# An Antibody on a Helix-Turn-Helix Regulator, One Substitution at a Time

The surface in question is a compact patch made from three parts of a small protein: an extended stretch near its start, the helix that follows, and one face of a helix further along the chain. It mixes acidic and basic side chains with a few greasy ones. The protein is a helix-turn-helix transcriptional regulator from Acetobacteraceae, a family of proteins that typically bind DNA, and the sequence here may be only one domain of it. The binder is an antibody Fv, a VH paired with a VL.

All the structures and binding outcomes described here were computed; none were measured, and whether any of these designs really binds is unknown.

Target sequence: MRRIIVEESKLLSLDEVAHLARVTSRTMRKYLSENKGPVMTRIGGRVFVRRDHFESWLASCAVSQNAS

Starting design, VH and VL: VH: QVQLQESGPGLVKPSETLSLTCTVSGGSIISSGYYWGWIRQPPGKGLEWIGSINYRGNTIYNPSLKSRVTISVDTSKNQFSLKMNSMTAADTAVYYCAREDYFVLGLRGLIVISYFDYWGQGTLVTVSS VL: QSALTQPPSVSGAPGQRVAISCTGSSANIGAGNDVHWYQQLPRTAPKLLIYGNHFRSSGVPDRFSGSQSGTSASLVITGLQPEDEADYFCQSYDSSLNAAVFGTGTKVTVL

The predicted pose of the binder on its target:
Amino acid sequence: MRRIIVEESKLLSLDEVAHLARVTSRTMRKYLSENKGPVMTRIGGRVFVRRDHFESWLASCAVSQNAS
Amino acid sequence: QVQLQESGPGLVKPSETLSLTCTVSGGSIISSGYYWGWIRQPPGKGLEWIGSINYRGNTIYNPSLKSRVTISVDTSKNQFSLKMNSMTAADTAVYYCAREDYFVLGLRGLIVISYFDYWGQGTLVTVSS
Amino acid sequence: QSALTQPPSVSGAPGQRVAISCTGSSANIGAGNDVHWYQQLPRTAPKLLIYGNHFRSSGVPDRFSGSQSGTSASLVITGLQPEDEADYFCQSYDSSLNAAVFGTGTKVTVL
Repeated sequence: MRRIIVEESKLLSLDEVAHLARVTSRTMRKYLSENKGPVMTRIGGRVFVRRDHFESWLASCAVSQNAS
Repeated sequence: QVQLQESGPGLVKPSETLSLTCTVSGGSIISSGYYWGWIRQPPGKGLEWIGSINYRGNTIYNPSLKSRVTISVDTSKNQFSLKMNSMTAADTAVYYCAREDYFVLGLRGLIVISYFDYWGQGTLVTVSS
Repeated sequence: QSALTQPPSVSGAPGQRVAISCTGSSANIGAGNDVHWYQQLPRTAPKLLIYGNHFRSSGVPDRFSGSQSGTSASLVITGLQPEDEADYFCQSYDSSLNAAVFGTGTKVTVL
């Protein structure tokens, strides 16, 4: 790779993730504790979510219209 | 720390084309989730978004200016550029380049989050007859 | 024309509270698009202050706070300081224009 082309996916705080998902921070923490939330990233005991993991999780929450 | 710097002529004749370049340093223009935008401010007035581009070359333009604006990106130079045709005295302004954090909520596609977290110093462009 | 309207000026003495309104419409703030705020010190570029209605950008003191309700938003500065004298702009996205739109701007004067 000539440069880091990866897409430095922004790290979102739990409060930011809750805001983007349009839920309360309490609700988002519950989702994470029940293993129903986006993939977490831990740094020094603090929890973050990569934006790309949040986008994937949000897509996985979509209700399929193709169940025929 | 990402830094942006505008460059280009400060004086443009009426009816001619403005050409500005923004050089990005301290980070890569090849960045997922970011657009690179141009915003202008006439002296003593407010801010007007001109348009934005991502590293793949996808552009979004202010519809009021779209007919005379072209934004391009050169990833090999870590730069993006603005061309604006048919300049008039009303286009005299400070022109800023900025990094845009851009996010669309995919479930509905109708909610857009867009804000500018790093700005260049700005360059005054005067249209003089 | 700006799609977001702000008062032209507000003022306060040091230590006081000032509030800046940002009035939009159902096409922008009312569509669920977040409001962001910028501080522009004299003869300088704008600087991101608040994003996502209420998140402070890095290095912004907690005396700055933002909120949103309905089609409007507000920036509040508590404990007003002389260095807060600046122009303040709100910004959102207008879904009908498909454009980032800035407010008309508010000059804060510290008395």

Residues are numbered sequentially along each chain, not by an antibody numbering scheme.

In the starting model, VH covers the target's early loop (E7, E8, K10) and reaches across to L20, R51, F54 and E55. Much of that reach comes from F103 in its third loop, CDR-H3. VL sits over the first helix, touching D15, E16 and H19, and also meets R22 just beyond it. Each round below tried one or two substitutions on the best design so far, called the reference.

## 1. VH Y to A at position 34, with VL D to E at position 34

Y34 of VH sits in CDR-H1 and had only a marginal contact with the target's K10. D34 of VL, in CDR-L1, did much more: it hydrogen-bonded to H19, packed against it, and formed a salt bridge with R22. Glutamate keeps the acid but is one carbon longer.

The pair ranked worse than the starting design, which remained the reference. E34 kept all the listed contacts of D34, while A34 touched nothing steadily. Elsewhere, VH F103 lost its packing on F54 and E55, and the backbone of VL G32 lost its hydrogen bond to R22. Those losses may explain the drop, but the round can't say which substitution caused it.

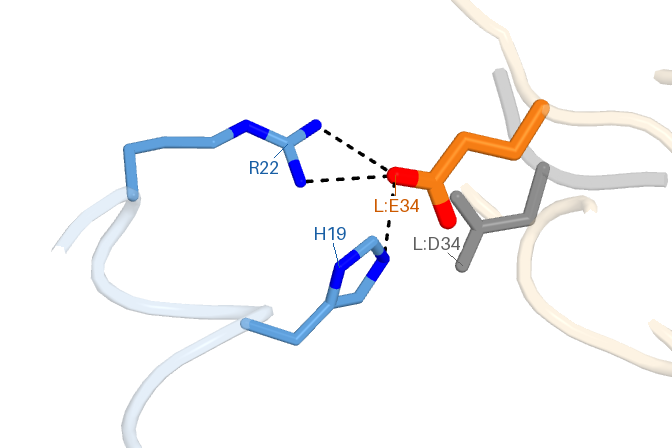
VL D to E at position 34, beside H19 and R22 of the target; the old side chain is gray, the new one orange and the target's residues blue. The close-ups each come from a single predicted structure, whose polar contacts are dashed; the description keeps to bonds found in a majority of the models.

## 2. VH Y to P at position 115

Y115 lies near the end of CDR-H3, where it hydrogen-bonded to the target's K10. Proline has no polar group on its side chain and stiffens the backbone.

Predicted affinity decreased, and the starting design was kept. P115 made no lasting contact with the target. The likely reason is the lost hydrogen bond to K10, which proline's side chain can't replace.

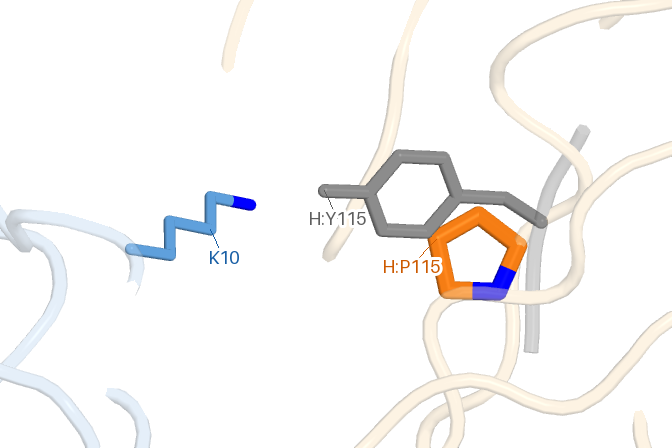
VH Y to P at position 115, beside K10 of the target.

## 3. VL D to L at position 34

This round returned to D34 of VL, the partner of H19 and R22, and replaced the acid with leucine, which is similar in size but uncharged and greasy.

Computed binding went down sharply, so the reference did not change. The model gave no dependable placement for this variant, so its contacts can't be read. Losing the negative charge opposite the basic R22 is a plausible cause.

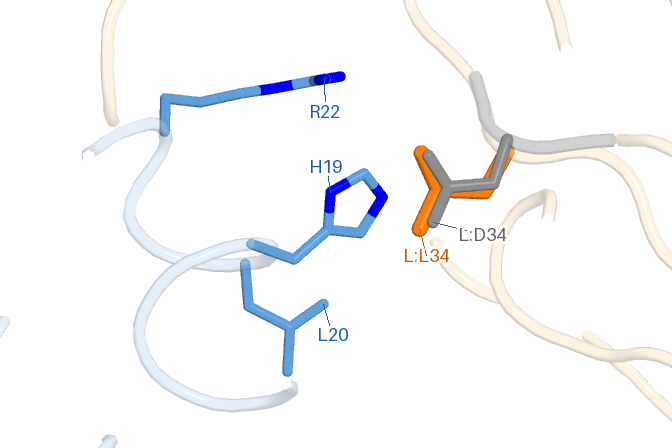
VL D to L at position 34, with H19, L20 and R22 of the target.

## 4. VH I to L at position 30, with VL D to T at position 34

I30 of VH, in CDR-H1, packed on I5 of the target, and leucine is a close relative. At position 34 of VL, threonine can still hydrogen-bond but carries no charge.

The double variant underperformed the reference in silico by a wide margin and was dropped. Again the predicted complex was too uncertain to interpret. The result would fit a need for negative charge near R22, although the change at position 30 came along with it and can't be ruled out.

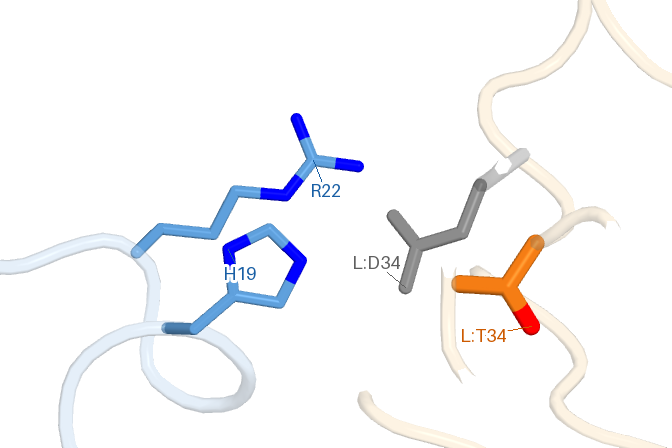
VL D to T at position 34, beside H19 and R22 of the target.

## 5. VH S to E at position 28

S28 sits at the start of CDR-H1, at the edge of the interface, with little more than a glancing contact to the target's R3. Glutamate brings a negative charge towards that basic residue.

Predicted affinity was essentially unchanged, and the starting design stayed in place. E28 did form a salt bridge with R3. A charge pair at the rim may gain little, since both groups must give up water to meet.

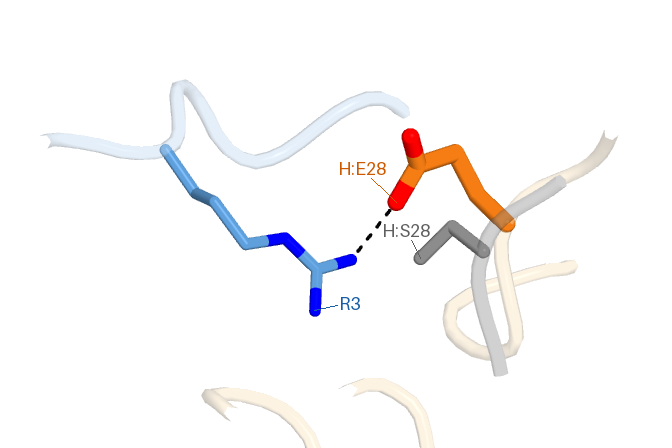
VH S to E at position 28, beside R3 of the target.

## 6. VH I to T at position 111, with VL F to L at position 55

I111 of VH, in CDR-H3, only grazed the target's R22. F55 of VL, in CDR-L2, packed on D15, E16 and H19 along the first helix. Leucine is still hydrophobic but lacks the flat aromatic ring.

The pair ranked worse, leaving the reference as it was. L55 still packed on the same three residues, and T111 still grazed R22. The backbone of VH S28 gained a hydrogen bond to E8, while that of VL G32 lost its own to R22. A smaller side chain at 55 may cover the helix less well, but the two substitutions weren't separated.

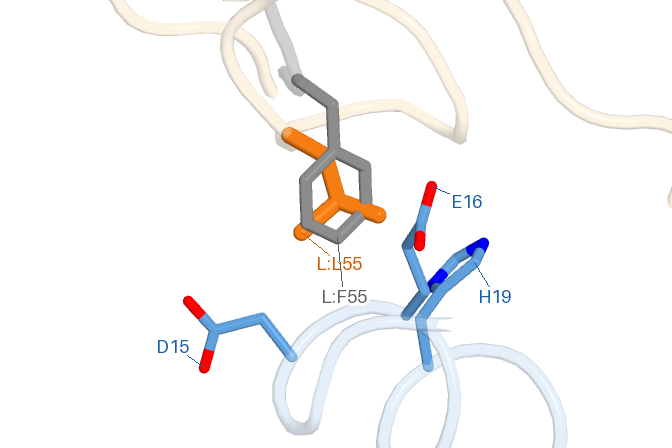
VL F to L at position 55, with D15, E16 and H19 of the target.

## 7. VL Y to D at position 51

Y51 belongs to the VL framework, just before CDR-L2, and hydrogen-bonded to E16 of the target. Aspartate is much smaller and negatively charged.

Computed binding fell a long way, and the substitution was not carried forward. No trustworthy arrangement of the complex emerged. Putting one acid near another, in place of a neutral hydrogen-bonding side chain, would be expected to cause repulsion.

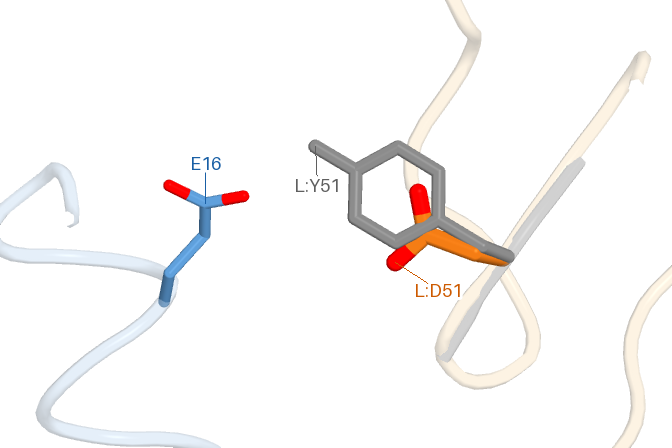
VL Y to D at position 51, laid onto the earlier design's pose, with E16 of the target.

## 8. VH D to F at position 101, with VL F to L at position 55

D101 sits early in CDR-H3 and formed salt bridges with two basic target residues, K10 and R51. Phenylalanine swaps that charge for an aromatic ring. The change at VL position 55 was the same as in round 6, again taking the ring off D15, E16 and H19.

In silico, the combination did far worse than the starting design, which held its place. The contacts can't be read, because the model was unsure how the two proteins would fit together. Loss of the acid facing K10 and R51 may have contributed, but so may the leucine.

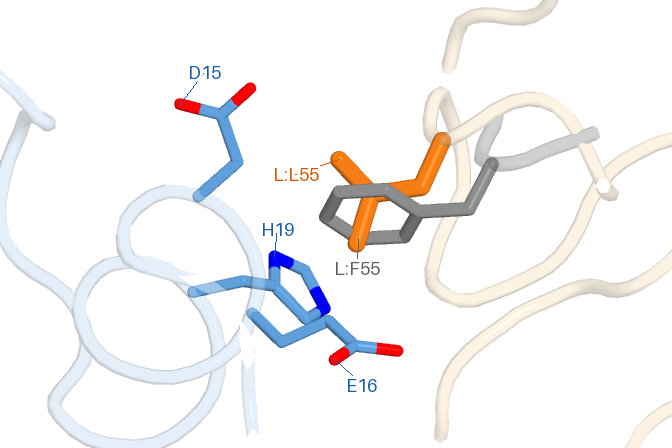
VL F to L at position 55, with D15, E16 and H19 of the target.

## 9. VH Y to R at position 102

Y102 is the next residue along CDR-H3 and had only a slight contact with R51 of the target. Arginine is long, flexible and positively charged.

Predicted affinity increased, and this variant became the new reference. The backbone of R102 now hydrogen-bonded to R51. Its neighbor F103 picked up packing on L12 but gave up F54 and E55. Since the new bond comes from the backbone, the contacts don't show what the arginine side chain itself contributes.

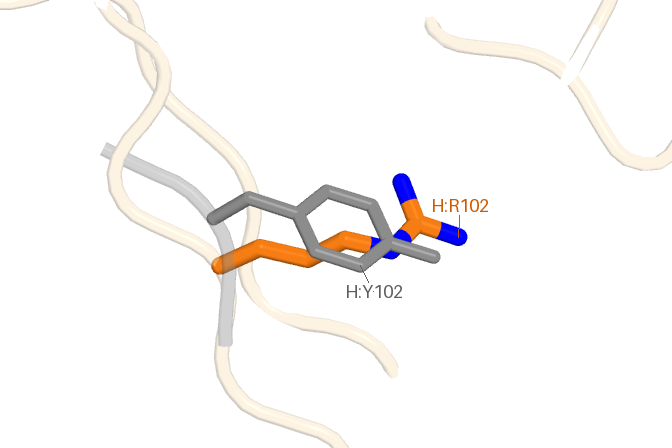
VH Y to R at position 102; no target residue lies close enough to be drawn.

## 10. VH Y to K at position 55

With R102 in place, attention moved to Y55 in CDR-H2, which hydrogen-bonded to the target's E7. Lysine trades the aromatic ring for a positive charge.

The outcome was a near tie, and the round 9 design was retained. K55 made no steady contact, and VH S32 stopped packing on E7. A positive charge in the neighborhood of the acidic E7 may offset some of what was lost, though no salt bridge was seen.

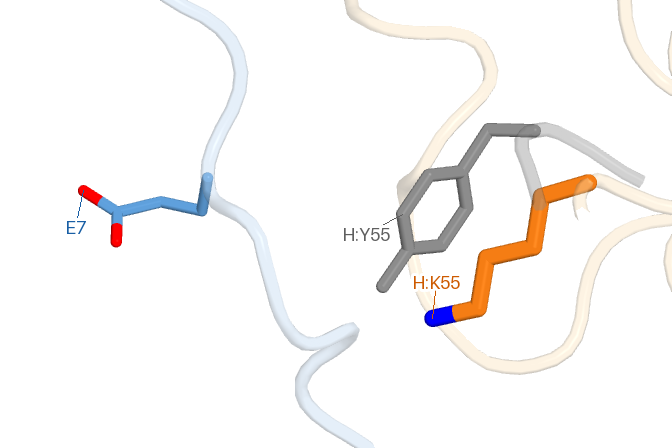
VH Y to K at position 55, beside E7 of the target.

## 11. VH I to Y at position 30, with VH L to I at position 105

In the reference, I30 packed on I5 and shared a backbone-to-backbone hydrogen bond with E8. L105, in CDR-H3, packed on L20. Tyrosine at 30 is larger and more polar; isoleucine at 105 merely changes where the side chain branches.

Computed binding barely moved, so the reference carried on unaltered. Y30 had no lasting contact, while I105 still packed on L20. That second result makes sense for two greasy side chains of equal size. The lost contacts at 30 had no visible cost here, unless the other substitution hid it.

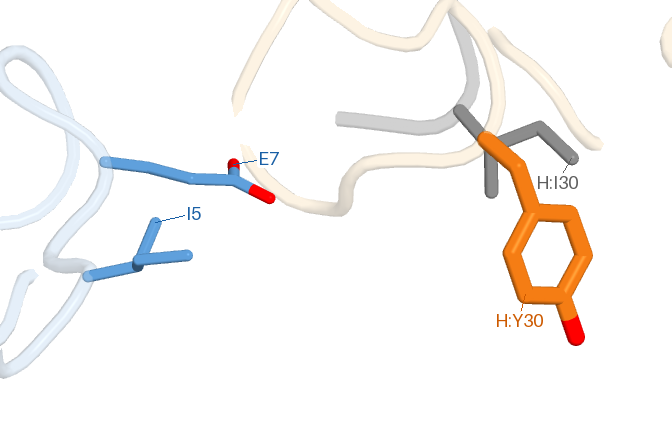
VH I to Y at position 30, with I5 and E7 of the target.

## 12. VH S to G at position 31, with VH D to W at position 101

S31, in CDR-H1, lightly touched E7 and E8. D101 still held its salt bridges with K10 and R51. Glycine removes a side chain altogether, while tryptophan puts the largest aromatic one where an acid had been.

The pair outperformed the reference in silico and replaced it. W101 packed on K10 and L20. The backbones of G31 and G33 both hydrogen-bonded to the backbone of E8, and Y34 now packed on S9 and hydrogen-bonded to the backbone of K10. In exchange, the salt bridges of D101 were gone, along with the packing of S32 on E7 and of F103 on L12. Broad hydrophobic contact from tryptophan may repay the lost charge pairs, but the gain belongs to the two substitutions together.

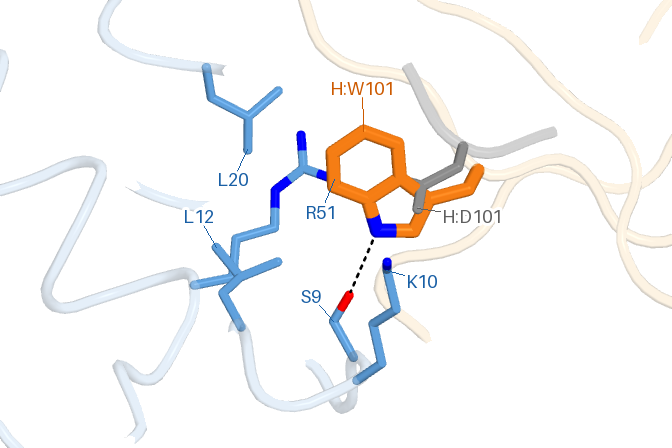
VH D to W at position 101, among S9, K10, L12, L20 and R51 of the target.

## 13. VH Y to E at position 55

Y55 of VH now both packed on E7 and hydrogen-bonded to it. This time the replacement was glutamate, an acid.

The variant ranked worse, and the round 12 design stayed on as the reference. E55 made no steady contact. Nearby, VH R56 lost its salt bridge with E7, G33 its backbone bond to E8, and Y34 its bond to the backbone of K10. Repulsion between two acids is the likely reason, and it fits the milder result with lysine in round 10.

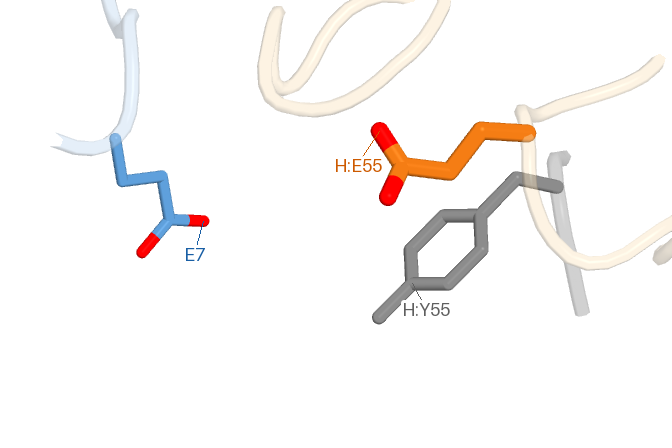
VH Y to E at position 55, beside E7 of the target.

## 14. VL F to Y at position 55

F55 of VL still packed on D15, E16 and H19. Tyrosine keeps the ring and adds a hydroxyl group.

Predicted affinity decreased, and phenylalanine was kept. The side chain of Y55 did hydrogen-bond to the backbone of D15, and it still packed on D15 and E16, but no longer on H19. The added polar contact apparently did not make up for the lost packing.

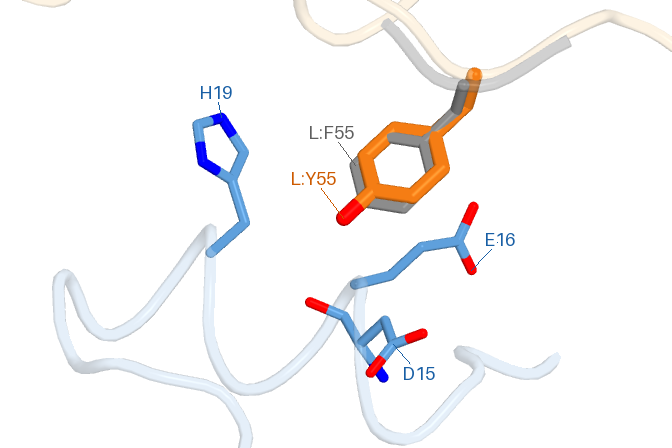
VL F to Y at position 55, with D15, E16 and H19 of the target.

## 15. VH Y to T at position 34

Since round 12, Y34 in CDR-H1 had packed on S9 and hydrogen-bonded to the backbone of K10. Threonine keeps a hydroxyl group but is far shorter and has no ring.

Computed binding went down, so the substitution was set aside. T34 made no stable contact, and the whole binder shifted on the target. The backbone bonds from G31 and G33 to E8 disappeared, as did the packing of Y55 on E7, while S28, I30 and F103 found new contacts with E8, I5 and K10. Threonine is probably too small to fill tyrosine's place.

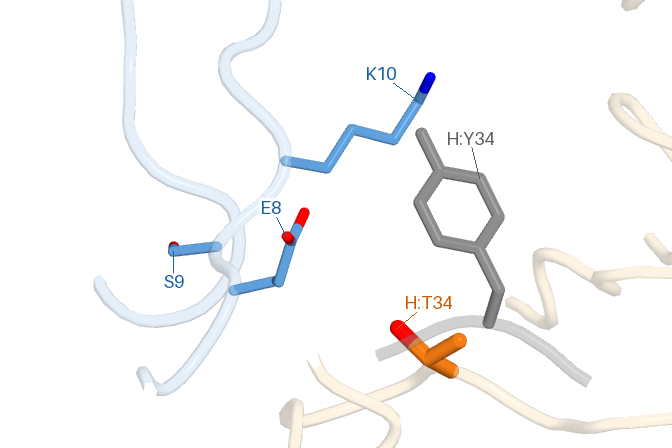
VH Y to T at position 34, with E8, S9 and K10 of the target.

## 16. VH Y to H at position 34

The same tyrosine, with the same contacts to S9 and K10, was next replaced by histidine, which is aromatic but smaller and lacks the hydroxyl group.

This variant ranked far worse, and Y34 stayed. H34 had no steady contact. G33 lost its backbone bond to E8, Y55 its packing on E7, and W101 its packing on L20, although L105 gained packing there. An aromatic ring alone seems not to be enough, but the contacts don't explain why histidine fared worse than threonine.

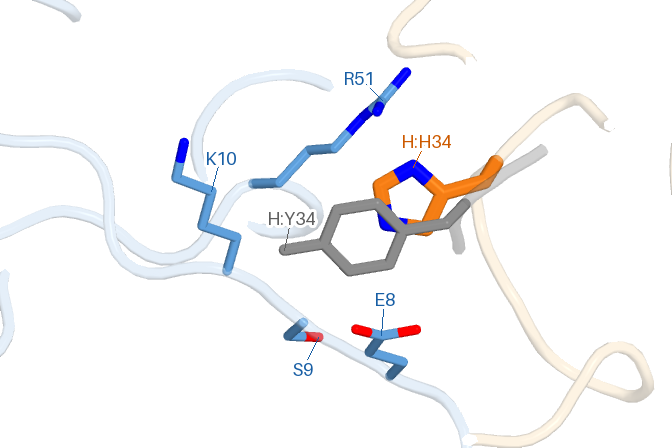
VH Y to H at position 34, with E8, S9, K10 and R51 of the target.

## 17. VH R to K at position 56

R56, in CDR-H2, formed a salt bridge with the target's E7. Lysine is also long and positively charged.

The prediction showed no real difference, and the reference was left alone. K56 made the same salt bridge, which suggests that the positive charge matters more here than the exact group carrying it.

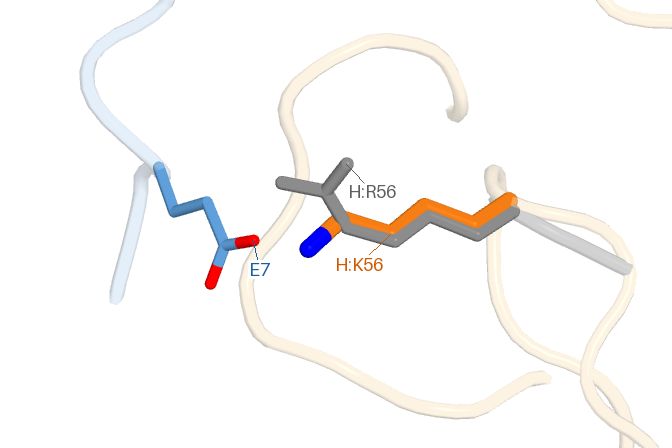
VH R to K at position 56, beside E7 of the target.

## The final design

The best design overall was the one from round 12. It differs from the start by three VH substitutions: S to G at position 31, D to W at position 101 and Y to R at position 102. VL is unchanged. Its predicted affinity is far better than that of the starting design, and its modelled interface is confident.

Final design, VH and VL: VH: QVQLQESGPGLVKPSETLSLTCTVSGGSIIGSGYYWGWIRQPPGKGLEWIGSINYRGNTIYNPSLKSRVTISVDTSKNQFSLKMNSMTAADTAVYYCAREWRFVLGLRGLIVISYFDYWGQGTLVTVSS VL: QSALTQPPSVSGAPGQRVAISCTGSSANIGAGNDVHWYQQLPRTAPKLLIYGNHFRSSGVPDRFSGSQSGTSASLVITGLQPEDEADYFCQSYDSSLNAAVFGTGTKVTVL

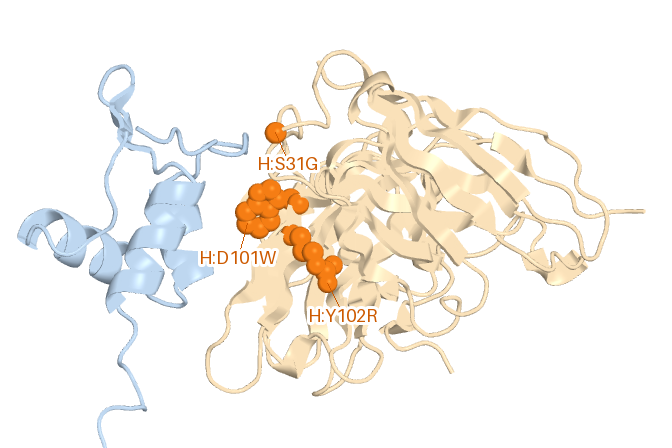
The whole final complex, with the target in pale blue, the binder in pale orange, and the side chains that differ from the start as orange spheres.

## What this target wants from a binder

On the first helix and just beyond it, the predictions favor keeping VL as it began. Position 34 appears to need an acid for H19 and R22: leucine alone was far worse, and threonine also failed, though in a pair. Glutamate kept the contacts, but its pair still ranked worse, so aspartate is the safer choice. Position 55 favors phenylalanine over D15, E16 and H19. Tyrosine was worse on its own, and leucine appeared only in losing pairs. At position 51, tyrosine suits E16, and an acid there should be avoided.

On the early loop, VH position 34 favors tyrosine, which reaches S9 and the backbone of K10; threonine and histidine both lost ground. Position 55 tolerated lysine in an earlier reference but not glutamate, and position 56 accepted either basic residue. Near E7, then, the advice is to avoid adding negative charge. Tyrosine at position 115 is worth keeping for K10, at least over proline.

In CDR-H3, arginine at position 102 was favored, for reasons the contacts leave open. Tryptophan at 101, over K10 and L20, was favored together with glycine at 31, whose backbone meets E8. Phenylalanine at 101 failed, but beside a different partner and before the change at 102, so it doesn't show that tryptophan is the only ring that would work. F103, which packs on L20, F54 and L58 in the final model, was never varied, so its importance is only inferred.

The broader lesson is that a new contact is no guarantee of gain. The salt bridge to R3 and the hydrogen bond to D15 both formed as modelled, and neither improved predicted binding.